# Reshaping a minibinder against a GNAT family acetyltransferase

The binder covered a stretch of β-sheet on its target, a GNAT family acetyltransferase from Micromonosporaceae, together with an adjoining helix and nearby loops. In the starting model, the binder's second strand paired with a target strand, and its two helices lay against neighbouring, largely nonpolar side chains.

Target sequence: MLEDTSRAGFTLVTARTNDQLVGAAFGWTMPAGTWWSRADAQPSRDVLDADKFAVMEWIVRPDRRGKGIGAQLIRRLLTGRPESYATLASDPRSEAREIYERAGWRQVARTTLTWGPAMDLLVINLPLSITDGDRTAG

Starting binder, 93 residues: QLKFKKSKFDGIEFEEFSFESFDPSASISDQKKKLRKLMEELEKAIFEFRDNDDDDDDDEERLERAQFLLAPFKKAVEYLLKLLDIEESSSSQ

Co-folded model of the target and the binder:
Amino acid sequence: MLEDTSRAGFTLVTARTNDQLVGAAFGWTMPAGTWWSRADAQPSRDVLDADKFAVMEWIVRPDRRGKGIGAQLIRRLLTGRPESYATLASDPRSEAREIYERAGWRQVARTTLTWGPAMDLLVINLPLSITDGDRTAG
Amino acid sequence: QLKFKKSKFDGIEFEEFSFESFDPSASISDQKKKLRKLMEELEKAIFEFRDNDDDDDDDEERLERAQFLLAPFKKAVEYLLKLLDIEESSSSQ
């Protein structure tokens, strides 16, 4: 019973055009009462005490960015989820950081690392709100 | 068991893969075949992910960056294959 249930809530979404992979994202459930292990702060009690979906990775092929594929990956990854929040660790130097802010993610903490880059820890409420900028895109 | 779902948006095909406690409609063999194909696509994508928006000619850096971005996805697919192997052994034995 203990062997095949690790990473509860695991979900992977892929995007393809003409049999070529152009993007992907995955994550799993971070249970209520848990948080990122090296965080410099905890989130609000509402977030801490709820299940959160941790988006572990998100990518879009560089030559296909700016066409809504990333938003579609995240929407599919998070739509219909039972968790009340999603969370991710973002490299503050990454171009994706601005994309997360425009999509409504908020920073609540940062990792404290002795080695490697510190990462911004972001949260968004679920279910996702439909942004006014993306509702009419087709 | 691995559950999958397909959808489309603007000519792009999306496929979701999730693990659920019960899905009697899915063949483990078919699920493994899909995941192996995805692994092959990730290996191929390393070259496609490395360089199209930036015409700078530091190809080795682009390749390293593409491999870094895709490695977690390859590990995720390996994880799913491992779960399916465990599930297959339990149901076969």

The structures were computed, not measured, and each effect on binding was likewise predicted from the modelled interface. Every trial began from the working design, meaning the best so far, and was compared with it.

1. The binder bearing E13Q/E15P/P72I was predicted to fall far short of the working design. It could not be placed reliably on the target. Binder Glu13 and Glu15 had made backbone hydrogen bonds with target Arg16 and Thr14, and Glu15 also formed a salt bridge with that arginine. Proline lacks a backbone NH, so E15P plausibly broke the strand pairing, though it was not tested alone.

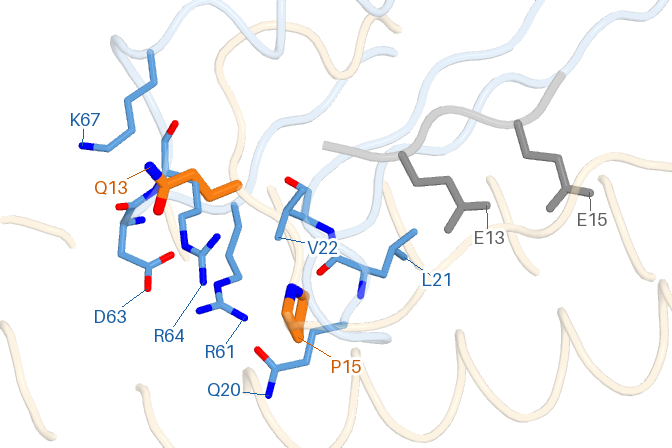
E15P and E13Q laid onto the earlier pose, with target Gln20, Leu21, Val22 and Arg61 (old side chains gray, new ones orange, target residues blue). Only one of the repeated predictions is pictured each time, with dashes for its possible hydrogen bonds; the text goes by what most predictions agree on, which may be fewer bonds.

2. With L69I/P72Q applied, predicted binding went up. Neither position in the binder's second helix had held a steady contact. Now binder Ile69 rested against target Glu57, while binder Gln72 hydrogen-bonded to target Arg7 and met Trp28. Either replacement could have helped, and both were carried forward.

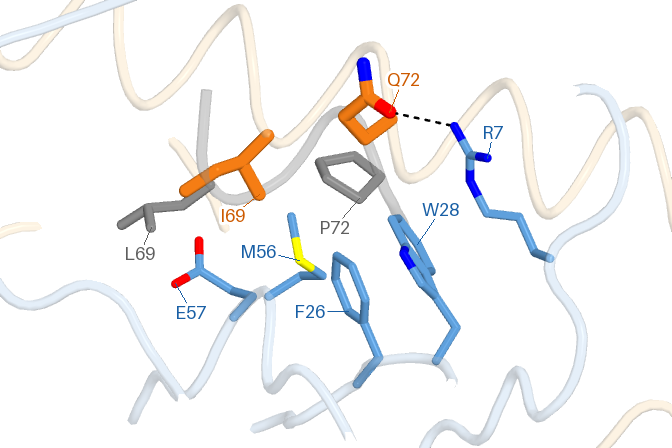
L69I and P72Q, with the old binder laid onto the new pose, near target Arg7, Trp28 and Glu57.

3. The L42N/A76I change seemed to hurt modelled binding badly. No dependable pose emerged. Binder Leu42 had touched target Ala24, and binder Ala76 had nestled among target Arg7, Phe10 and Trp28. Burying a polar amide or crowding a small residue's space could each explain the loss.

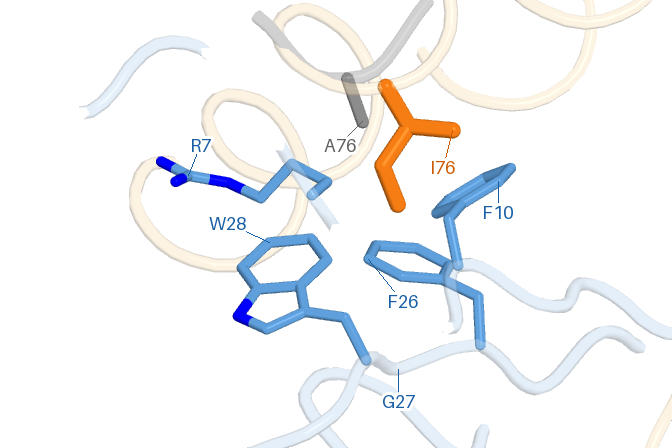
A76I laid onto the earlier pose, beside target Arg7, Phe10, Phe26 and Trp28.

4. Carrying F17I, the binder was predicted to bind better than the working design. Binder Ile17 kept the backbone hydrogen bond and packing with target Leu12 but no longer reached Thr14. Elsewhere, binder Glu61 gained a salt bridge with target Arg93. Isoleucine favors strands and may have let the binder settle better. The replacement was kept.

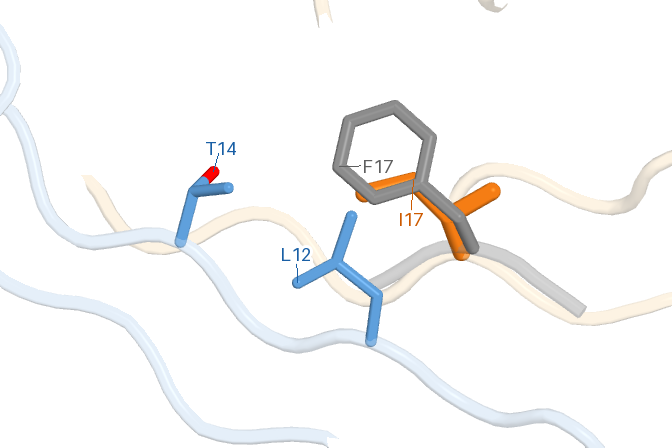
F17I beside target Leu12 and Thr14.

5. F49W/A76G was expected to leave the complex about as strong as before. In the binder's first helix, Trp49 kept phenylalanine's contacts around target Ile59 and added Pro62. Binder Gly76 only grazed target Arg7 and Phe10, where alanine had packed. A gain and a loss may have cancelled, and neither replacement was adopted.

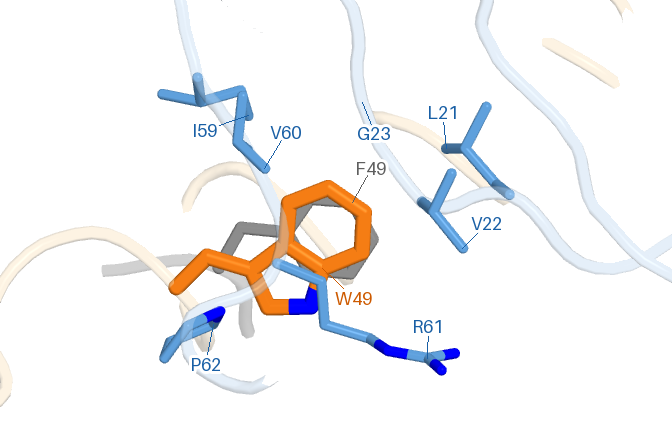
F49W against target Leu21 to Gly23 and Ile59 to Pro62.

6. The binder bearing R50Y/R65M underperformed the working design in the prediction. Binder Arg50 had been marginal, but binder Arg65 had formed a salt bridge with target Asp91 and lain against Trp115 and Met119. Methionine kept only the Trp115 contact, making R65M the likelier cause.

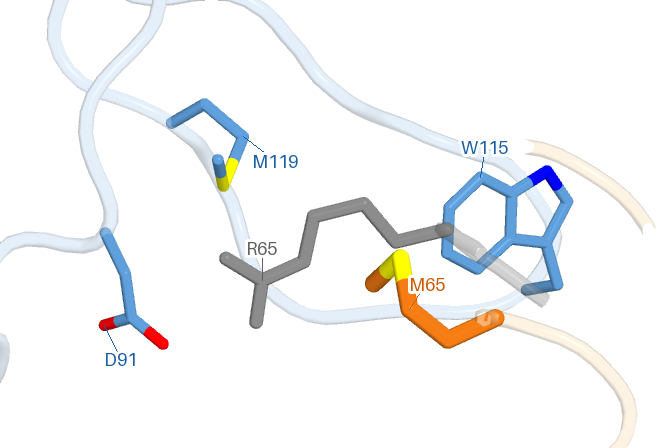
R65M near target Asp91, Trp115 and Met119.

7. When F14Y was applied, computed binding went down. On the pairing strand, binder Tyr14 met target Ala15, Gln72, Leu73 and Arg76 just as phenylalanine had, so local contacts did not explain the drop. The pose shifted, however, and binder Phe49 lost its backbone hydrogen bond to target Arg65.

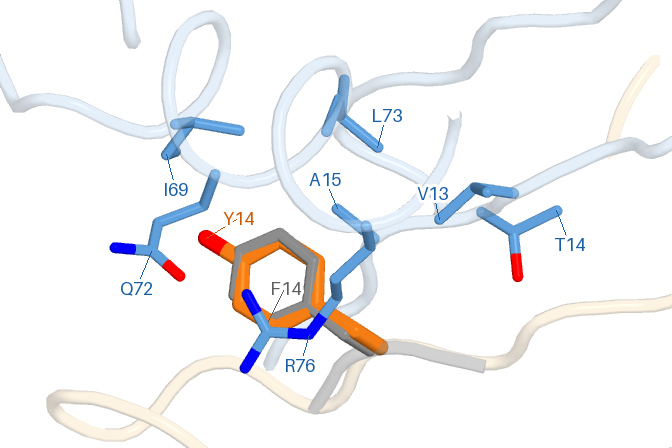
F14Y among target Ala15, Gln72, Leu73 and Arg76.

8. The E41W/R65L change appeared to do great harm to predicted binding. The model found no convincing placement. Binder Glu41 and Arg65 had formed salt bridges with target Arg16 and Asp91, respectively, and hydrophobic side chains were probably poor partners for those charges.

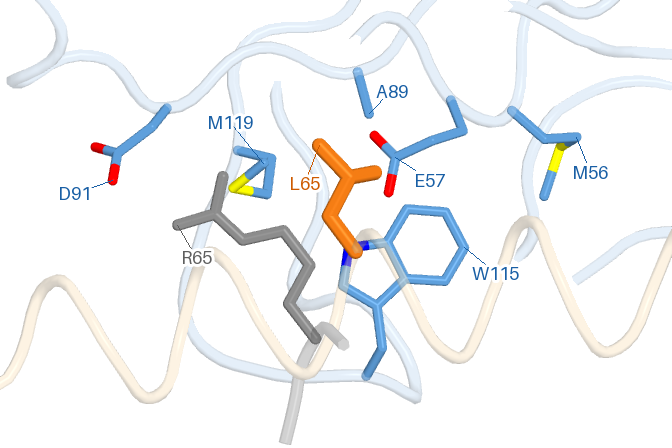
R65L laid onto the earlier pose, near target Asp91, Trp115 and Met119.

9. Carrying F14Y/F49W/F68Y, the binder was modelled to bind much like the working design. Binder Tyr14 kept its position's contacts, and binder Trp49 again added target Pro62. Binder Tyr68 gave up packing against target Trp115 and merely brushed Met56. The set was not retained.

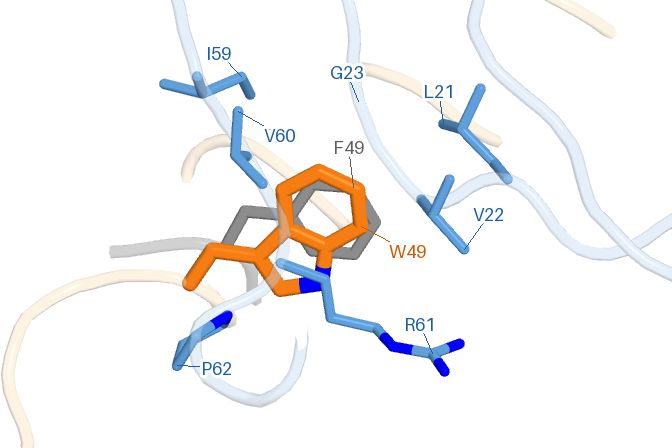
F49W with target Leu21, Val22, Ile59, Arg61 and Pro62.

10. F14Y/E16T/F19K was expected to strengthen the complex. Binder Phe19 had scarcely reached target Phe10, whereas lysine lay against that ring and hydrogen-bonded to the backbone of target Arg7. Binder Thr16 kept target Val13 but let go of Arg76, and binder Tyr14 held the same partners in a shifted pose. Since F14Y alone had fared worse, its companions probably supplied the gain. All three joined the working design.

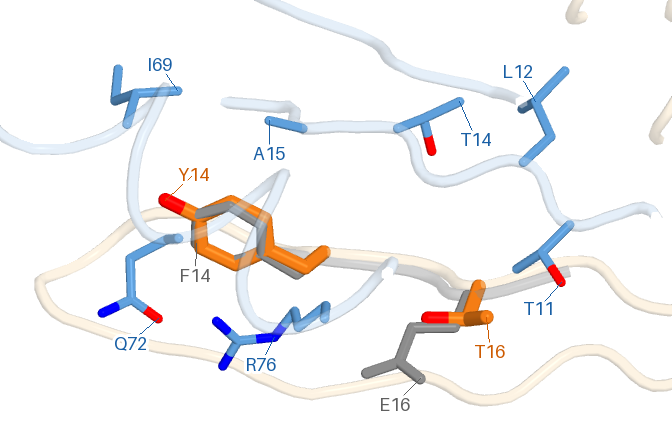
F14Y and E16T near target Thr14, Ala15, Gln72 and Arg76.

11. The binder bearing S18T was predicted to underperform the working design. Threonine packed against target Thr11, which serine had only skimmed. But the pose moved, and binder Glu15 and Glu48 lost salt bridges with target Arg16 and Arg61, perhaps outweighing the local gain.

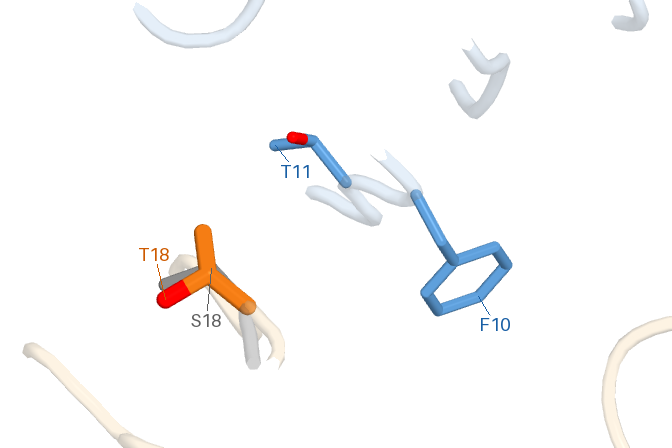
S18T beside target Phe10 and Thr11.

12. With F49W/L80V applied, predicted binding fell. Binder Trp49 spread onto target Leu21 to Gly23, and binder Val80 still touched target Phe10, but the binder shifted and its Glu15 lost the salt bridge with target Arg16. Tryptophan had been tolerated in earlier combinations, so suspicion fell on valine, which is shorter than leucine and less suited to helices.

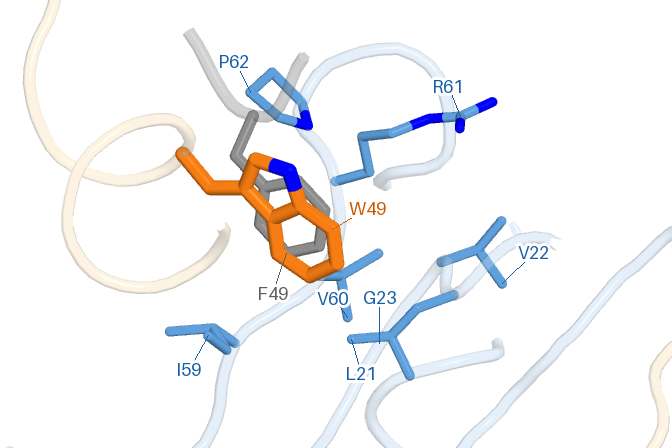
F49W alongside target Leu21 to Gly23 and Ile59 to Pro62.

13. The S7E/N52R/F68Y change seemed to do little to computed binding. In the binder's first strand, Glu7 turned serine's hydrogen bond with target Arg76 into a salt bridge, perhaps worth little if exposed to water. Binder position 52 still had no steady contact, and position 68 remained marginal. The working design stood.

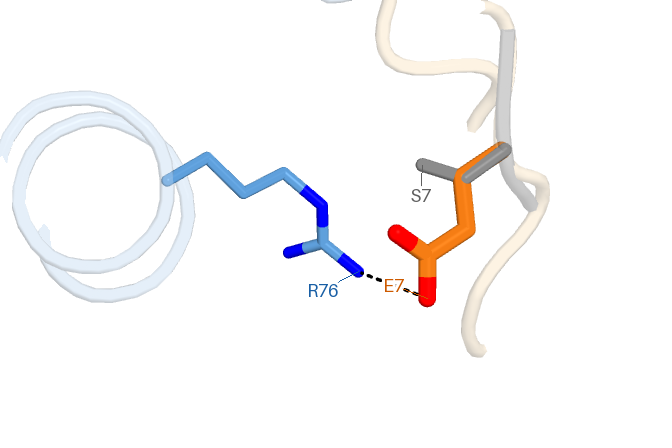
S7E beside target Arg76.

14. Carrying E13I/S18Q, the binder was predicted to bind far worse than the working design. It took a different pose. Binder Ile13 touched target Thr17 instead of pairing with Arg16, and binder Gln18 formed a backbone hydrogen bond with target Thr14, formerly the partner of binder Glu15. The strand had apparently slipped out of register.

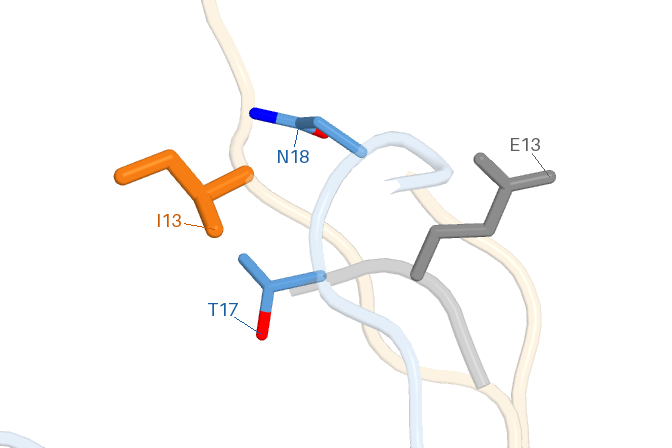
E13I, with the old binder laid onto the new pose, near target Thr17 and Asn18.

15. F9K/F49W/L80V was expected to weaken the complex greatly. Binder Lys9 still met target Gln72, and binder Trp49 again widened its contacts. However, the pose shifted, binder Val80 hardly reached target Phe10, and binder Lys19 lost its hydrogen bond to target Arg7. Only F9K separated this from trial 12, suggesting that losing the aromatic ring added to the cost.

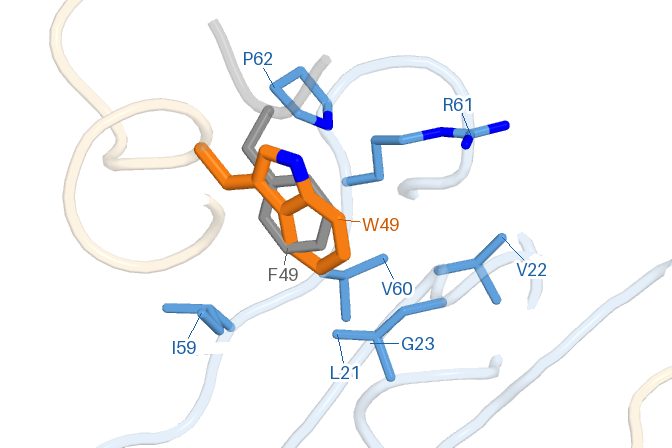
F49W among target Val22, Gly23, Ile59, Val60 and Pro62.

16. The binder bearing K8W/E13V/F49Q trailed the working design by a wide predicted margin. Binder Trp8 found no steady partner where lysine had been marginal, and binder Val13 preserved the backbone pairing with target Arg16. Binder Gln49 kept target Ile59 but lost Arg61 and Pro62. A polar amide probably covered this patch poorly, though the other replacements may have contributed.

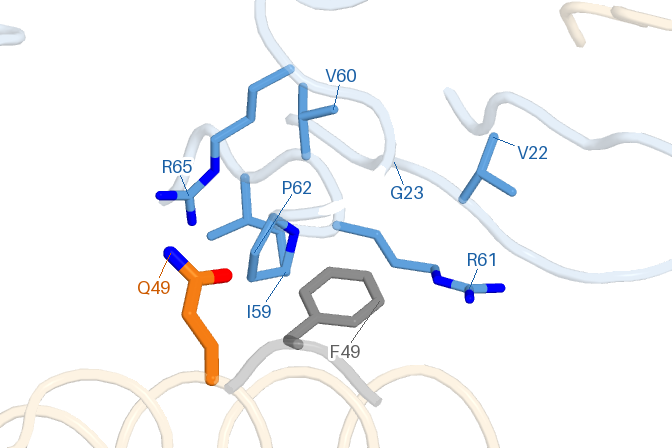
F49Q near target Ile59, Arg61 and Pro62.

17. When F49W/I69K was applied, modelled binding stayed roughly flat. Binder Trp49 added target Val22 and Val60, while binder Lys69 preserved packing against target Glu57 and Ile59, presumably through its hydrocarbon stem. Binder Arg65 gained a salt bridge with target Asp91 as binder Glu48 lost its own with target Arg61. The pair was not kept.

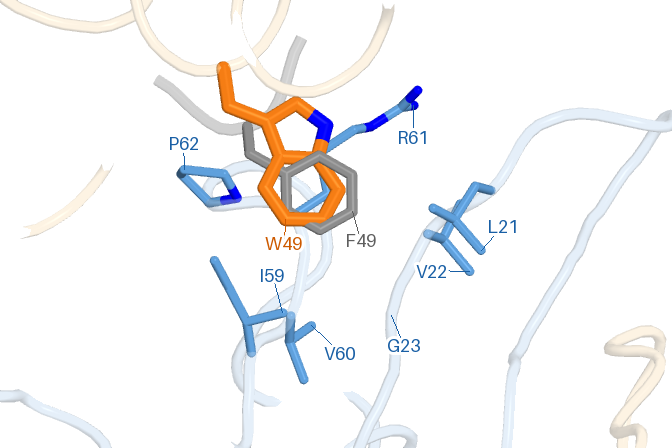
F49W with target Val22 and Ile59 to Pro62.

18. The E41K/E48K/Y79H change seemed to hurt predicted binding severely. Binder Glu41 and Glu48 had paired with target Arg16 and Arg61, and binder Tyr79 had rested on target Asp4, Arg7 and Phe10. None of the new residues held a steady contact. Repulsion between the lysines and the target's arginines probably compounded the loss of tyrosine's packing.

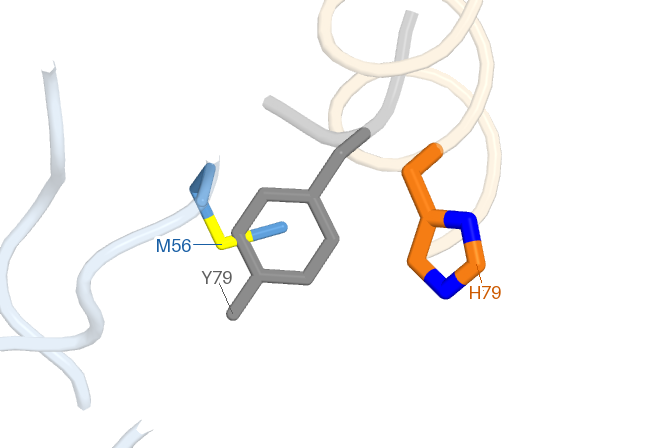
Y79H, with the old binder laid onto the new pose, and target Met56.

The best design overall came from trial 10. It carried F14Y/E16T/F17I/F19K/L69I/P72Q and was predicted to bind far better than the starting binder, with a confidently modelled interface.

Final binder: QLKFKKSKFDGIEYETISKESFDPSASISDQKKKLRKLMEELEKAIFEFRDNDDDDDDDEERLERAQFILAQFKKAVEYLLKLLDIEESSSSQ

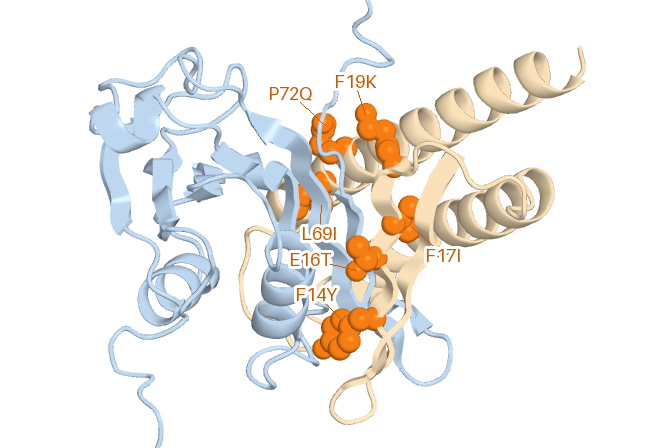
The final complex, with the target pale blue, the binder pale orange and side chains that differ from the start as orange spheres.

Against this target, the predictions favored a binder strand held in register, with positions 13, 15 and 17 pairing through the backbone with target Arg16, Thr14 and Leu12. Isoleucine at binder position 17 was the only improvement isolated on its own. The others came in groups: Ile69 with Gln72 in the binder's second helix, both finally resting on target Glu57, and binder Tyr14 with Thr16 and Lys19, the lysine reaching the target's Arg7 and Phe10 loop.

Around that strand, the predictions favored aromatic rings at binder positions 9 and 14 against the target's helix, and at 49 over target Ile59 to Pro62, where tryptophan showed no clear advantage over phenylalanine. They also favored acidic binder residues at 15, 41 and 48 facing target Arg16 and Arg61, and keeping binder Ala76, Tyr79 and Leu80 around target Phe10.

The changes to avoid, judged mostly from combined replacements, were proline in the pairing strand, loss of charge at binder positions 41, 48 or 65, polar residues at 9, 42 or 49, bulk at 76, valine at 80, and threonine or glutamine at 18. An added local contact was no guarantee of better predicted binding when the rest of the binder moved.